# Nanobody mutants against a Streptomyces NPCBM/NEW2 domain-containing protein

Target, an NPCBM/NEW2 domain-containing protein from unclassified Streptomyces: MSTTGQKGRMLRRAAVAVCAVLAATFTGTTTGVGTAAEPRPDVVYLIAAAPLDGAVVRGGAEVNGRVYPRSIVQRVGPADPVNQVEYHLGRHWKSFLATVGLRDDSPTGGTVSFEVSLDGTPVHRTELTVGQSRDIVVDTGGAFRMKLTVTGPGWQGGINYGAWGDARLTTS

Starting nanobody, numbered sequentially along the chain: EVQLVESGGGLVQAGGSLRLFCAASGFTVSDYDMAWLRQAPGKRREWVALISDDGETDYADSVKDRFTISRDNAKNTVSLQMNSLKPEDTAIYFCARLLLIGYFLWGQGTQVTVSS

The predicted pose of the binder on its target:
Amino acid sequence: MSTTGQKGRMLRRAAVAVCAVLAATFTGTTTGVGTAAEPRPDVVYLIAAAPLDGAVVRGGAEVNGRVYPRSIVQRVGPADPVNQVEYHLGRHWKSFLATVGLRDDSPTGGTVSFEVSLDGTPVHRTELTVGQSRDIVVDTGGAFRMKLTVTGPGWQGGINYGAWGDARLTTS
Amino acid sequence: EVQLVESGGGLVQAGGSLRLFCAASGFTVSDYDMAWLRQAPGKRREWVALISDDGETDYADSVKDRFTISRDNAKNTVSLQMNSLKPEDTAIYFCARLLLIGYFLWGQGTQVTVSS
Repeated sequence: MSTTGQKGRMLRRAAVAVCAVLAATFTGTTTGVGTAAEPRPDVVYLIAAAPLDGAVVRGGAEVNGRVYPRSIVQRVGPADPVNQVEYHLGRHWKSFLATVGLRDDSPTGGTVSFEVSLDGTPVHRTELTVGQSRDIVVDTGGAFRMKLTVTGPGWQGGINYGAWGDARLTTS
Repeated sequence: EVQLVESGGGLVQAGGSLRLFCAASGFTVSDYDMAWLRQAPGKRREWVALISDDGETDYADSVKDRFTISRDNAKNTVSLQMNSLKPEDTAIYFCARLLLIGYFLWGQGTQVTVSS
């Protein structure tokens, strides 16, 4: 069920500006008008979400020959073989959905792991190489925090791009 | 106008306690998930304590069992009780309103300095 077809105007402004919202808080009370008590949506794409910790690349990701336009990507390389990002769920979400896989510009031959943890406990893990993908659905009911961990093949595996294709949280 | 103003910071000896306060105006704190974050010099801002709109709380491992987040709905404030303080707790502490749809509102922060 798609409830995000109208993501453009309102969500684009707030979501695309996640880094800009962080920069705007340098000036204190900027954008206070946009922070009025707005209803919680039934679906939030992580491209639009501000992580509690860590950083991601946002945008379209080509994974196993398909483009997922509302994706987050975690880069891993020899110097930084583990990339983690953490989101505040606040016990408000029932499910996390994504198509996981390596972005197609990643090197062949490397195995990358994708792990979802809820409140510090791993609940899902898969390992993939470029050209593979997997649809995941994770029950997040009752969880305060969700951590997404991408682990690369290590020193000799080069730079890999772990993608969470169209990653989203839903209330159903 | 939406504002968050932190107070209560200061200099304290290791092992001591401080209580931080966050006064919110322009919105009702119990309608939102709220947090305390901190930033030490030269380091990234990190979350410390969270309180959801339903009153449930969570803490970073480094402060668990030492810090307590709470809110006072009548005064529209959020507070952070900090016990057993360590030098590594030295930071500017920020109160934040968390919007799940991708932005935080932060105050100007209050300095906490823990001397050994």

All structures and effects on binding described here were computed, not measured.

## 1. D33L/D58G

D33L in CDR1 and D58G in CDR2 were together predicted to destabilize the complex severely. Binder D33 had formed a salt bridge with target R40 and hydrogen bonds to H88 and H92, while binder D58 had paired with target R145. The mutant could not be placed reliably on the target. Losing both carboxylates was a plausible cause, though their effects could not be separated.

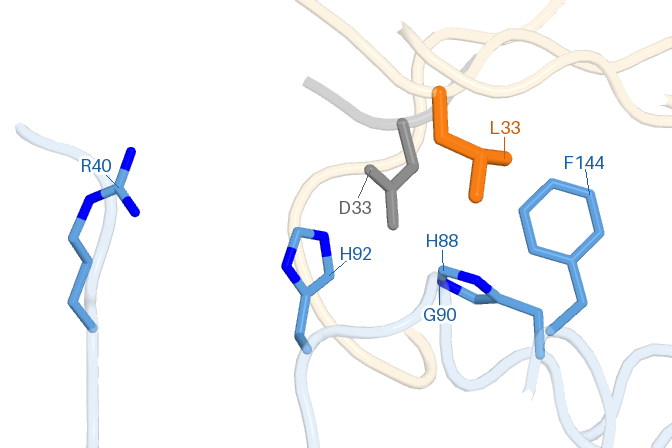
D33L near target R40, H88 and H92, with the old side chain gray, the new one orange and target residues blue. In every panel, a dashed line is a polar contact in that particular model; the discussion ignores those that don't recur across predictions.

## 2. D33T/G102I

Combining D33T with G102I in CDR3 was predicted to destabilize the complex. Threonine kept the hydrogen bond to target H88 but lost H92 and R40. Binder I102 reached target V44 as the nanobody shifted, but that nonpolar contact apparently did not cover the losses.

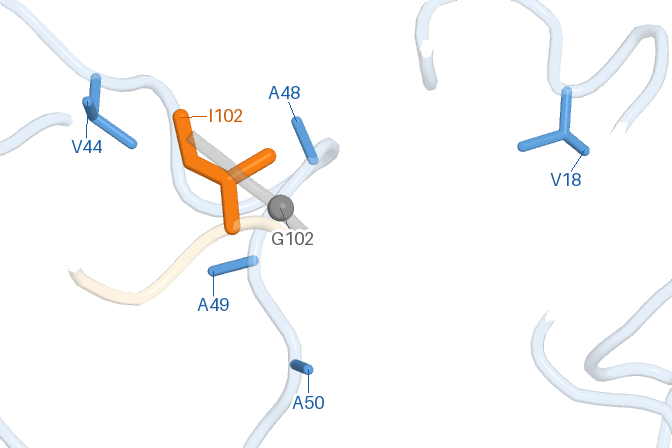
G102I near target V44, A48, A49 and A50.

## 3. T57K/L99G

T57K in CDR2 with L99G in CDR3 left predicted stability about the same. Neither original side chain had engaged the target much. In a different binding arrangement, binder K57 found no lasting partner, and the G99 backbone hydrogen-bonded to target H88. The starting design was kept.

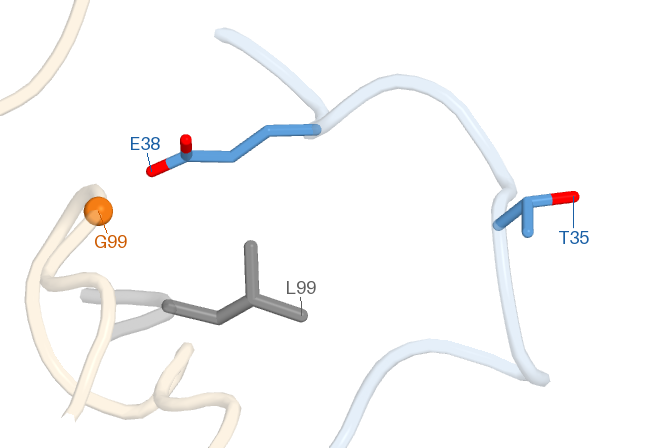
L99G with target T35 and E38.

## 4. Y103Q

The CDR3 mutation Y103Q had little predicted effect and was not kept. Tyrosine had rested against target A14, whereas glutamine made no persistent contact, suggesting that the ring contributed little in this setting.

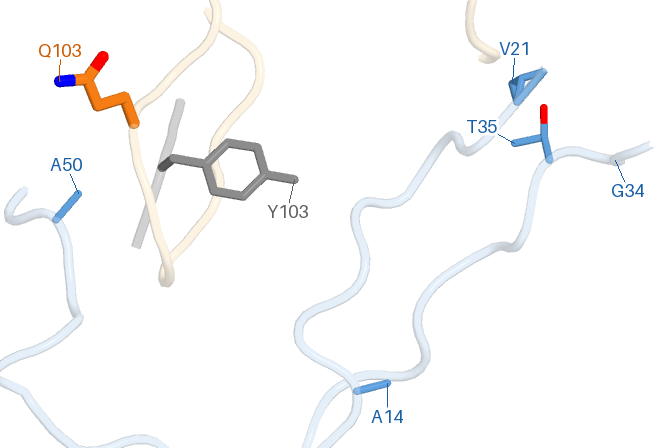
Y103Q with target A14, V21, T35 and A50.

## 5. L98E

L98E in CDR3 was predicted to stabilize the complex greatly, and this mutant became the best design so far. Leucine had lain against target H88, which glutamate only grazed. As the nanobody shifted, binder I101 gained contacts with target A49 and Y87 and a backbone-to-backbone hydrogen bond with A50. Binder D33 lost its salt bridge to target R40, and binder L100 left target W93. The benefit probably came from reseating CDR3, since glutamate itself did little directly.

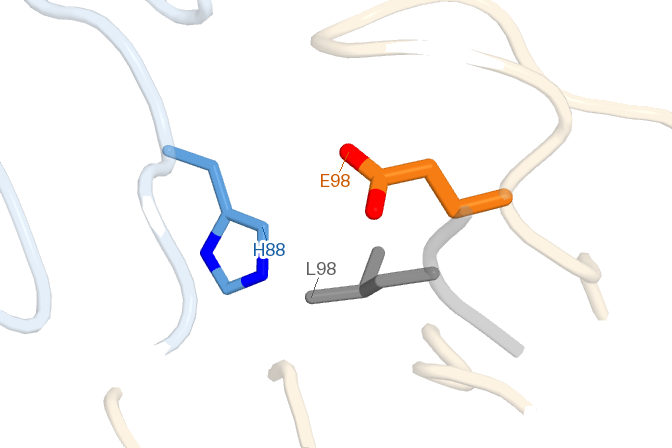
L98E beside target H88.

## 6. G102N

A large destabilization was predicted for G102N in CDR3. Glycine had only skimmed target A50. Asparagine lay against target A50, P51, L52, Y87 and H88 and hydrogen-bonded to the backbone of L52 and H88. These added contacts did not explain the result; the loop may need glycine's small size or conformational freedom.

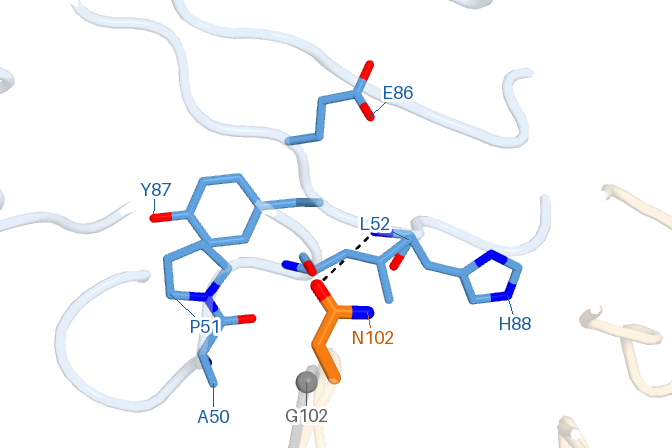
G102N among target A50, P51, L52, Y87 and H88.

## 7. G26S

With G26S in CDR1, the complex was predicted to be about as stable as before. Glycine had no consistent partner, and serine merely brushed target G34 and T35. The L98E mutant remained the best design so far.

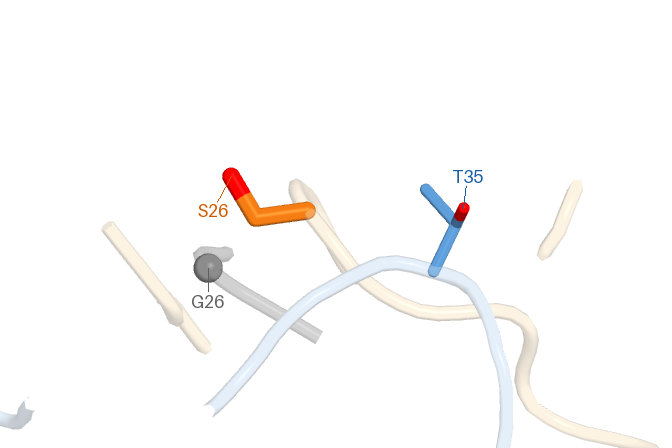
G26S near target T35.

## 8. G26A

G26A likewise made no appreciable difference to predicted stability and was dropped. Alanine came only into glancing contact with target G34. Binder position 26 appeared peripheral enough to accept either small side chain.

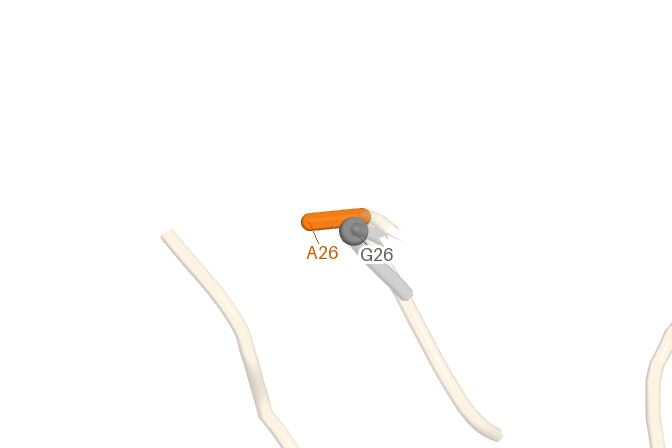
G26A, with the old binder laid onto the new pose and no target residue close enough to draw.

## 9. D33S

D33S in CDR1 was predicted to destabilize the complex strongly. Aspartate had hydrogen-bonded to both target H88 and H92, but serine reached only H92, and binder F104 also lost target L52. Threonine had similarly held just one histidine, suggesting that the branched carboxylate suited this site because it could bridge the pair.

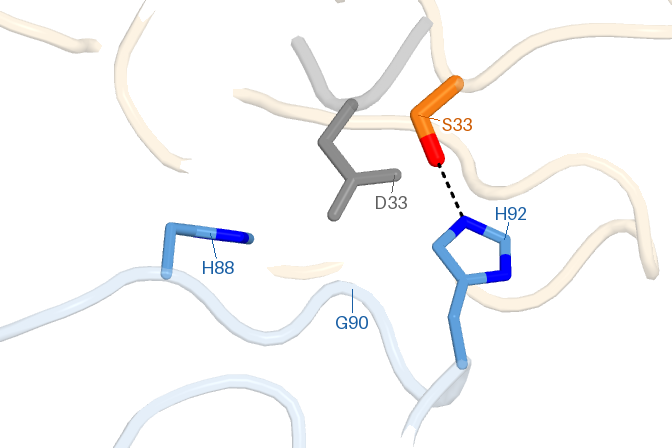
D33S beside target H88, G90 and H92.

## 10. F104A

Trimming CDR3 with F104A was predicted to destabilize the complex. The phenyl ring had covered target L52, whereas alanine made no sustained contact and the nanobody bound in another orientation. That hydrophobic pairing probably helped hold the loop in place.

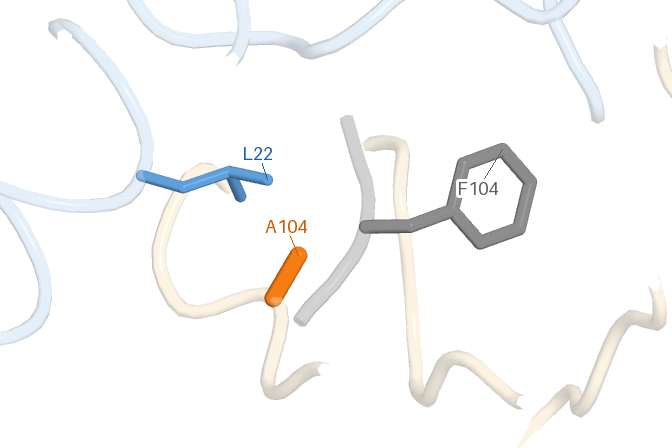
F104A and target L22, with the old binder laid onto the new pose.

## 11. E98H/L100N

The CDR3 pair E98H/L100N was predicted to destabilize the complex considerably. In a rearranged interface, binder H98 sat against target H88. Binder L100 had lightly contacted target V44 and A48, while asparagine only brushed E38, R40 and P41. Either mutation could have been responsible, but closer contact with H88 was evidently not sufficient.

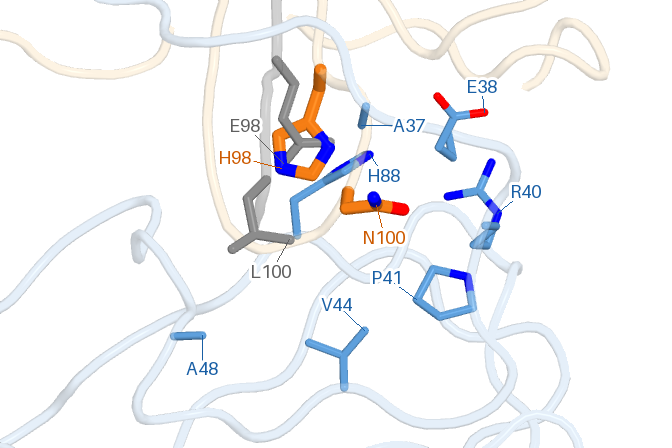
E98H and L100N with target E38, R40, P41, V44, A48 and H88.

## 12. S52D

For S52D in CDR2, the prediction was a less stable complex. Aspartate kept serine's contact with target F144 and added a salt bridge to R91, but binder D53 lost its bridge to target R40. Another negative charge beside binder D53, D54 and E56 may have crowded an already acidic loop.

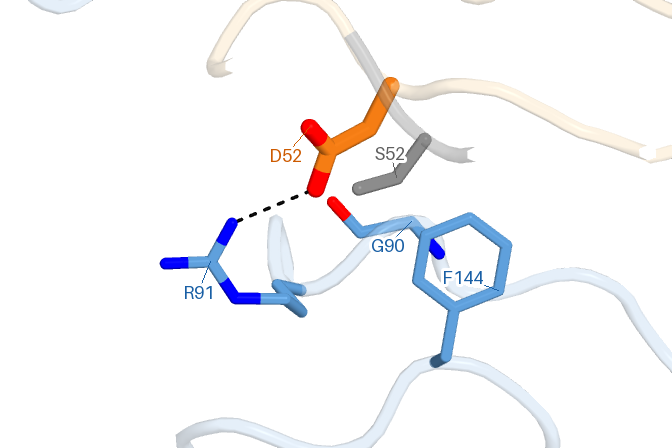
S52D near target G90, R91 and F144.

## 13. S52N/Y103L

S52N in CDR2 with Y103L in CDR3 was predicted to stabilize the complex and, added to L98E, gave the new best design so far. Binder N52 stayed against target F144 and hydrogen-bonded to the G90 backbone. Binder E56 left target F144 and replaced D54 as the partner of target R91. Binder L103 kept tyrosine's contact with target A50 but not those with L11 and A49. The amide's ability to donate a hydrogen bond without adding charge could explain the contrast with S52D, although neither mutation was tested alone.

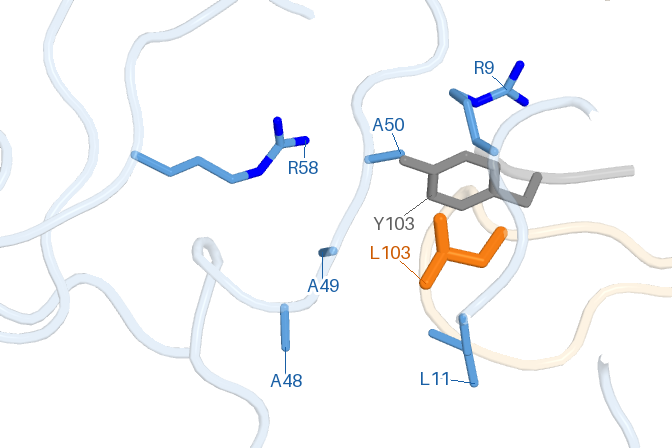
Y103L near target L11, A48, A49 and A50.

## 14. E98S/L105V

Together, E98S and L105V in CDR3 were predicted to destabilize the complex. Serine grazed target H88 just as glutamate had, and neither residue at binder position 105 held a contact. The binding arrangement changed, but the local contacts did not account for the loss.

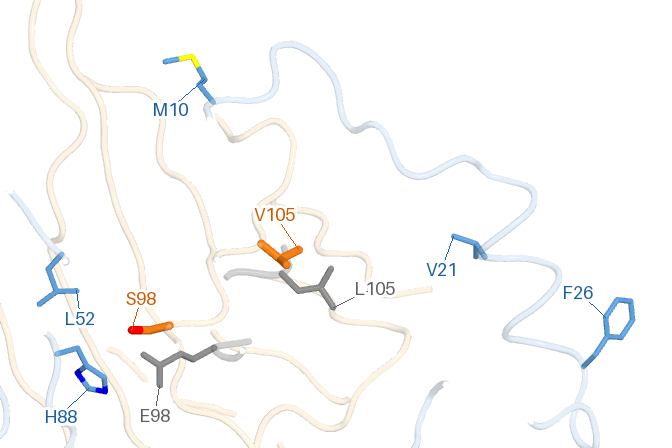
E98S and L105V with target M10, V21, F26, L52 and H88.

## 15. I101K/L105R

The CDR3 mutant I101K/L105R was predicted to be far less stable in complex with the target. Binder I101 had nestled among target V44, A49, Y87, W93 and L169, with a backbone hydrogen bond to A50; lysine retained only V44. Binder R105 reached target A24, and framework R44 gained a salt bridge to target D53. Placing a charge at a hydrophobic site was the likelier cause, though I101K was not isolated.

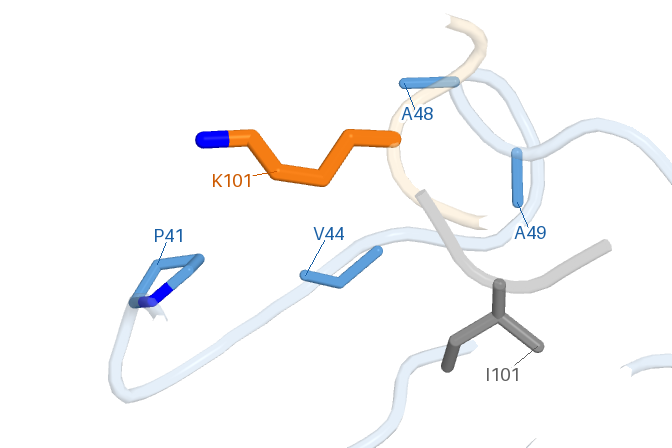
I101K near target P41, V44, A48 and A49, with the old binder laid onto the new pose.

## 16. L100W

Enlarging a CDR3 side chain with L100W was predicted to destabilize the complex. Leucine had fitted against target P41, V44 and A48. Tryptophan lost A48, and binder D31 came away from target A37. The rigid indole probably matched this surface less well, and leucine was retained.

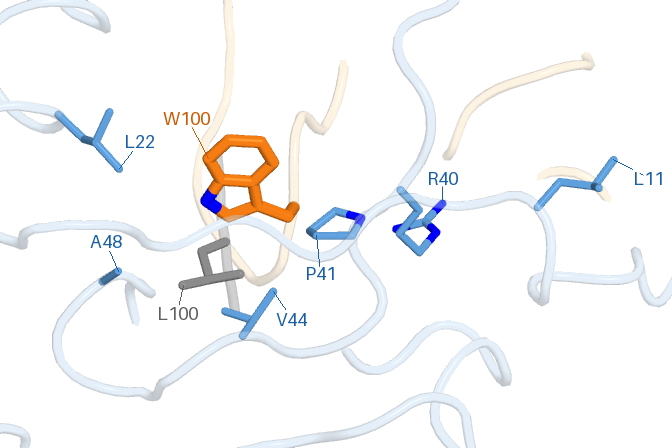
L100W near target P41, V44 and A48.

## What the predictions favored

The best design overall carried S52N/L98E/Y103L. It had a confidently modelled interface and was predicted to form a much more stable complex than the starting nanobody.

Final sequence: EVQLVESGGGLVQAGGSLRLFCAASGFTVSDYDMAWLRQAPGKRREWVALINDDGETDYADSVKDRFTISRDNAKNTVSLQMNSLKPEDTAIYFCARELLIGLFLWGQGTQVTVSS

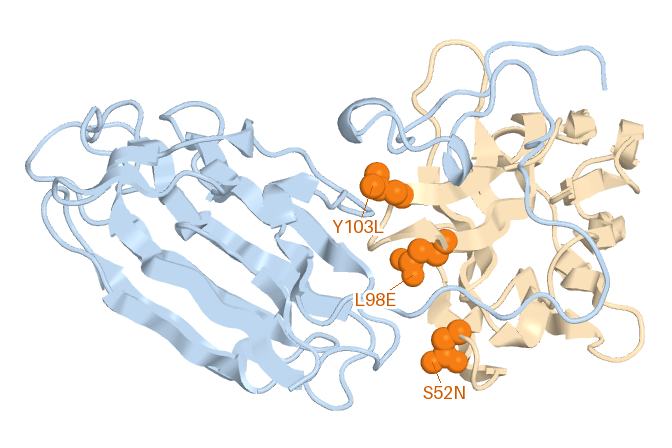
The final complex, with the target pale blue, the binder pale orange and side chains that differ from the start as orange spheres.

The predictions favored a hydrophobic CDR3: I101 among target V44, A49, Y87, W93 and L169, L100 against target P41, V44 and A48, and F104 over target L52. Glutamate was the preferred residue tried at binder position 98, apparently for its influence on the loop's placement, and glycine was best left at 102.

On the polar side, they favored binder D33 bridging target H88 and H92. The best model also had a neutral amide at binder position 52 bonded to the target G90 backbone, and binder E56 and D58 paired with target R91 and R145. Framework W47 lay against target L52 and R145, a contact no mutation tested.

The predictions argued against replacing binder D33, adding an acid at 52, shrinking F104, or putting tryptophan at 100. Polar residues at 100 and 101 also looked unfavorable, though only in double mutants. Extra contacts alone were a poor guide, as G102N and S52D both added polar interactions yet were predicted to destabilize the complex.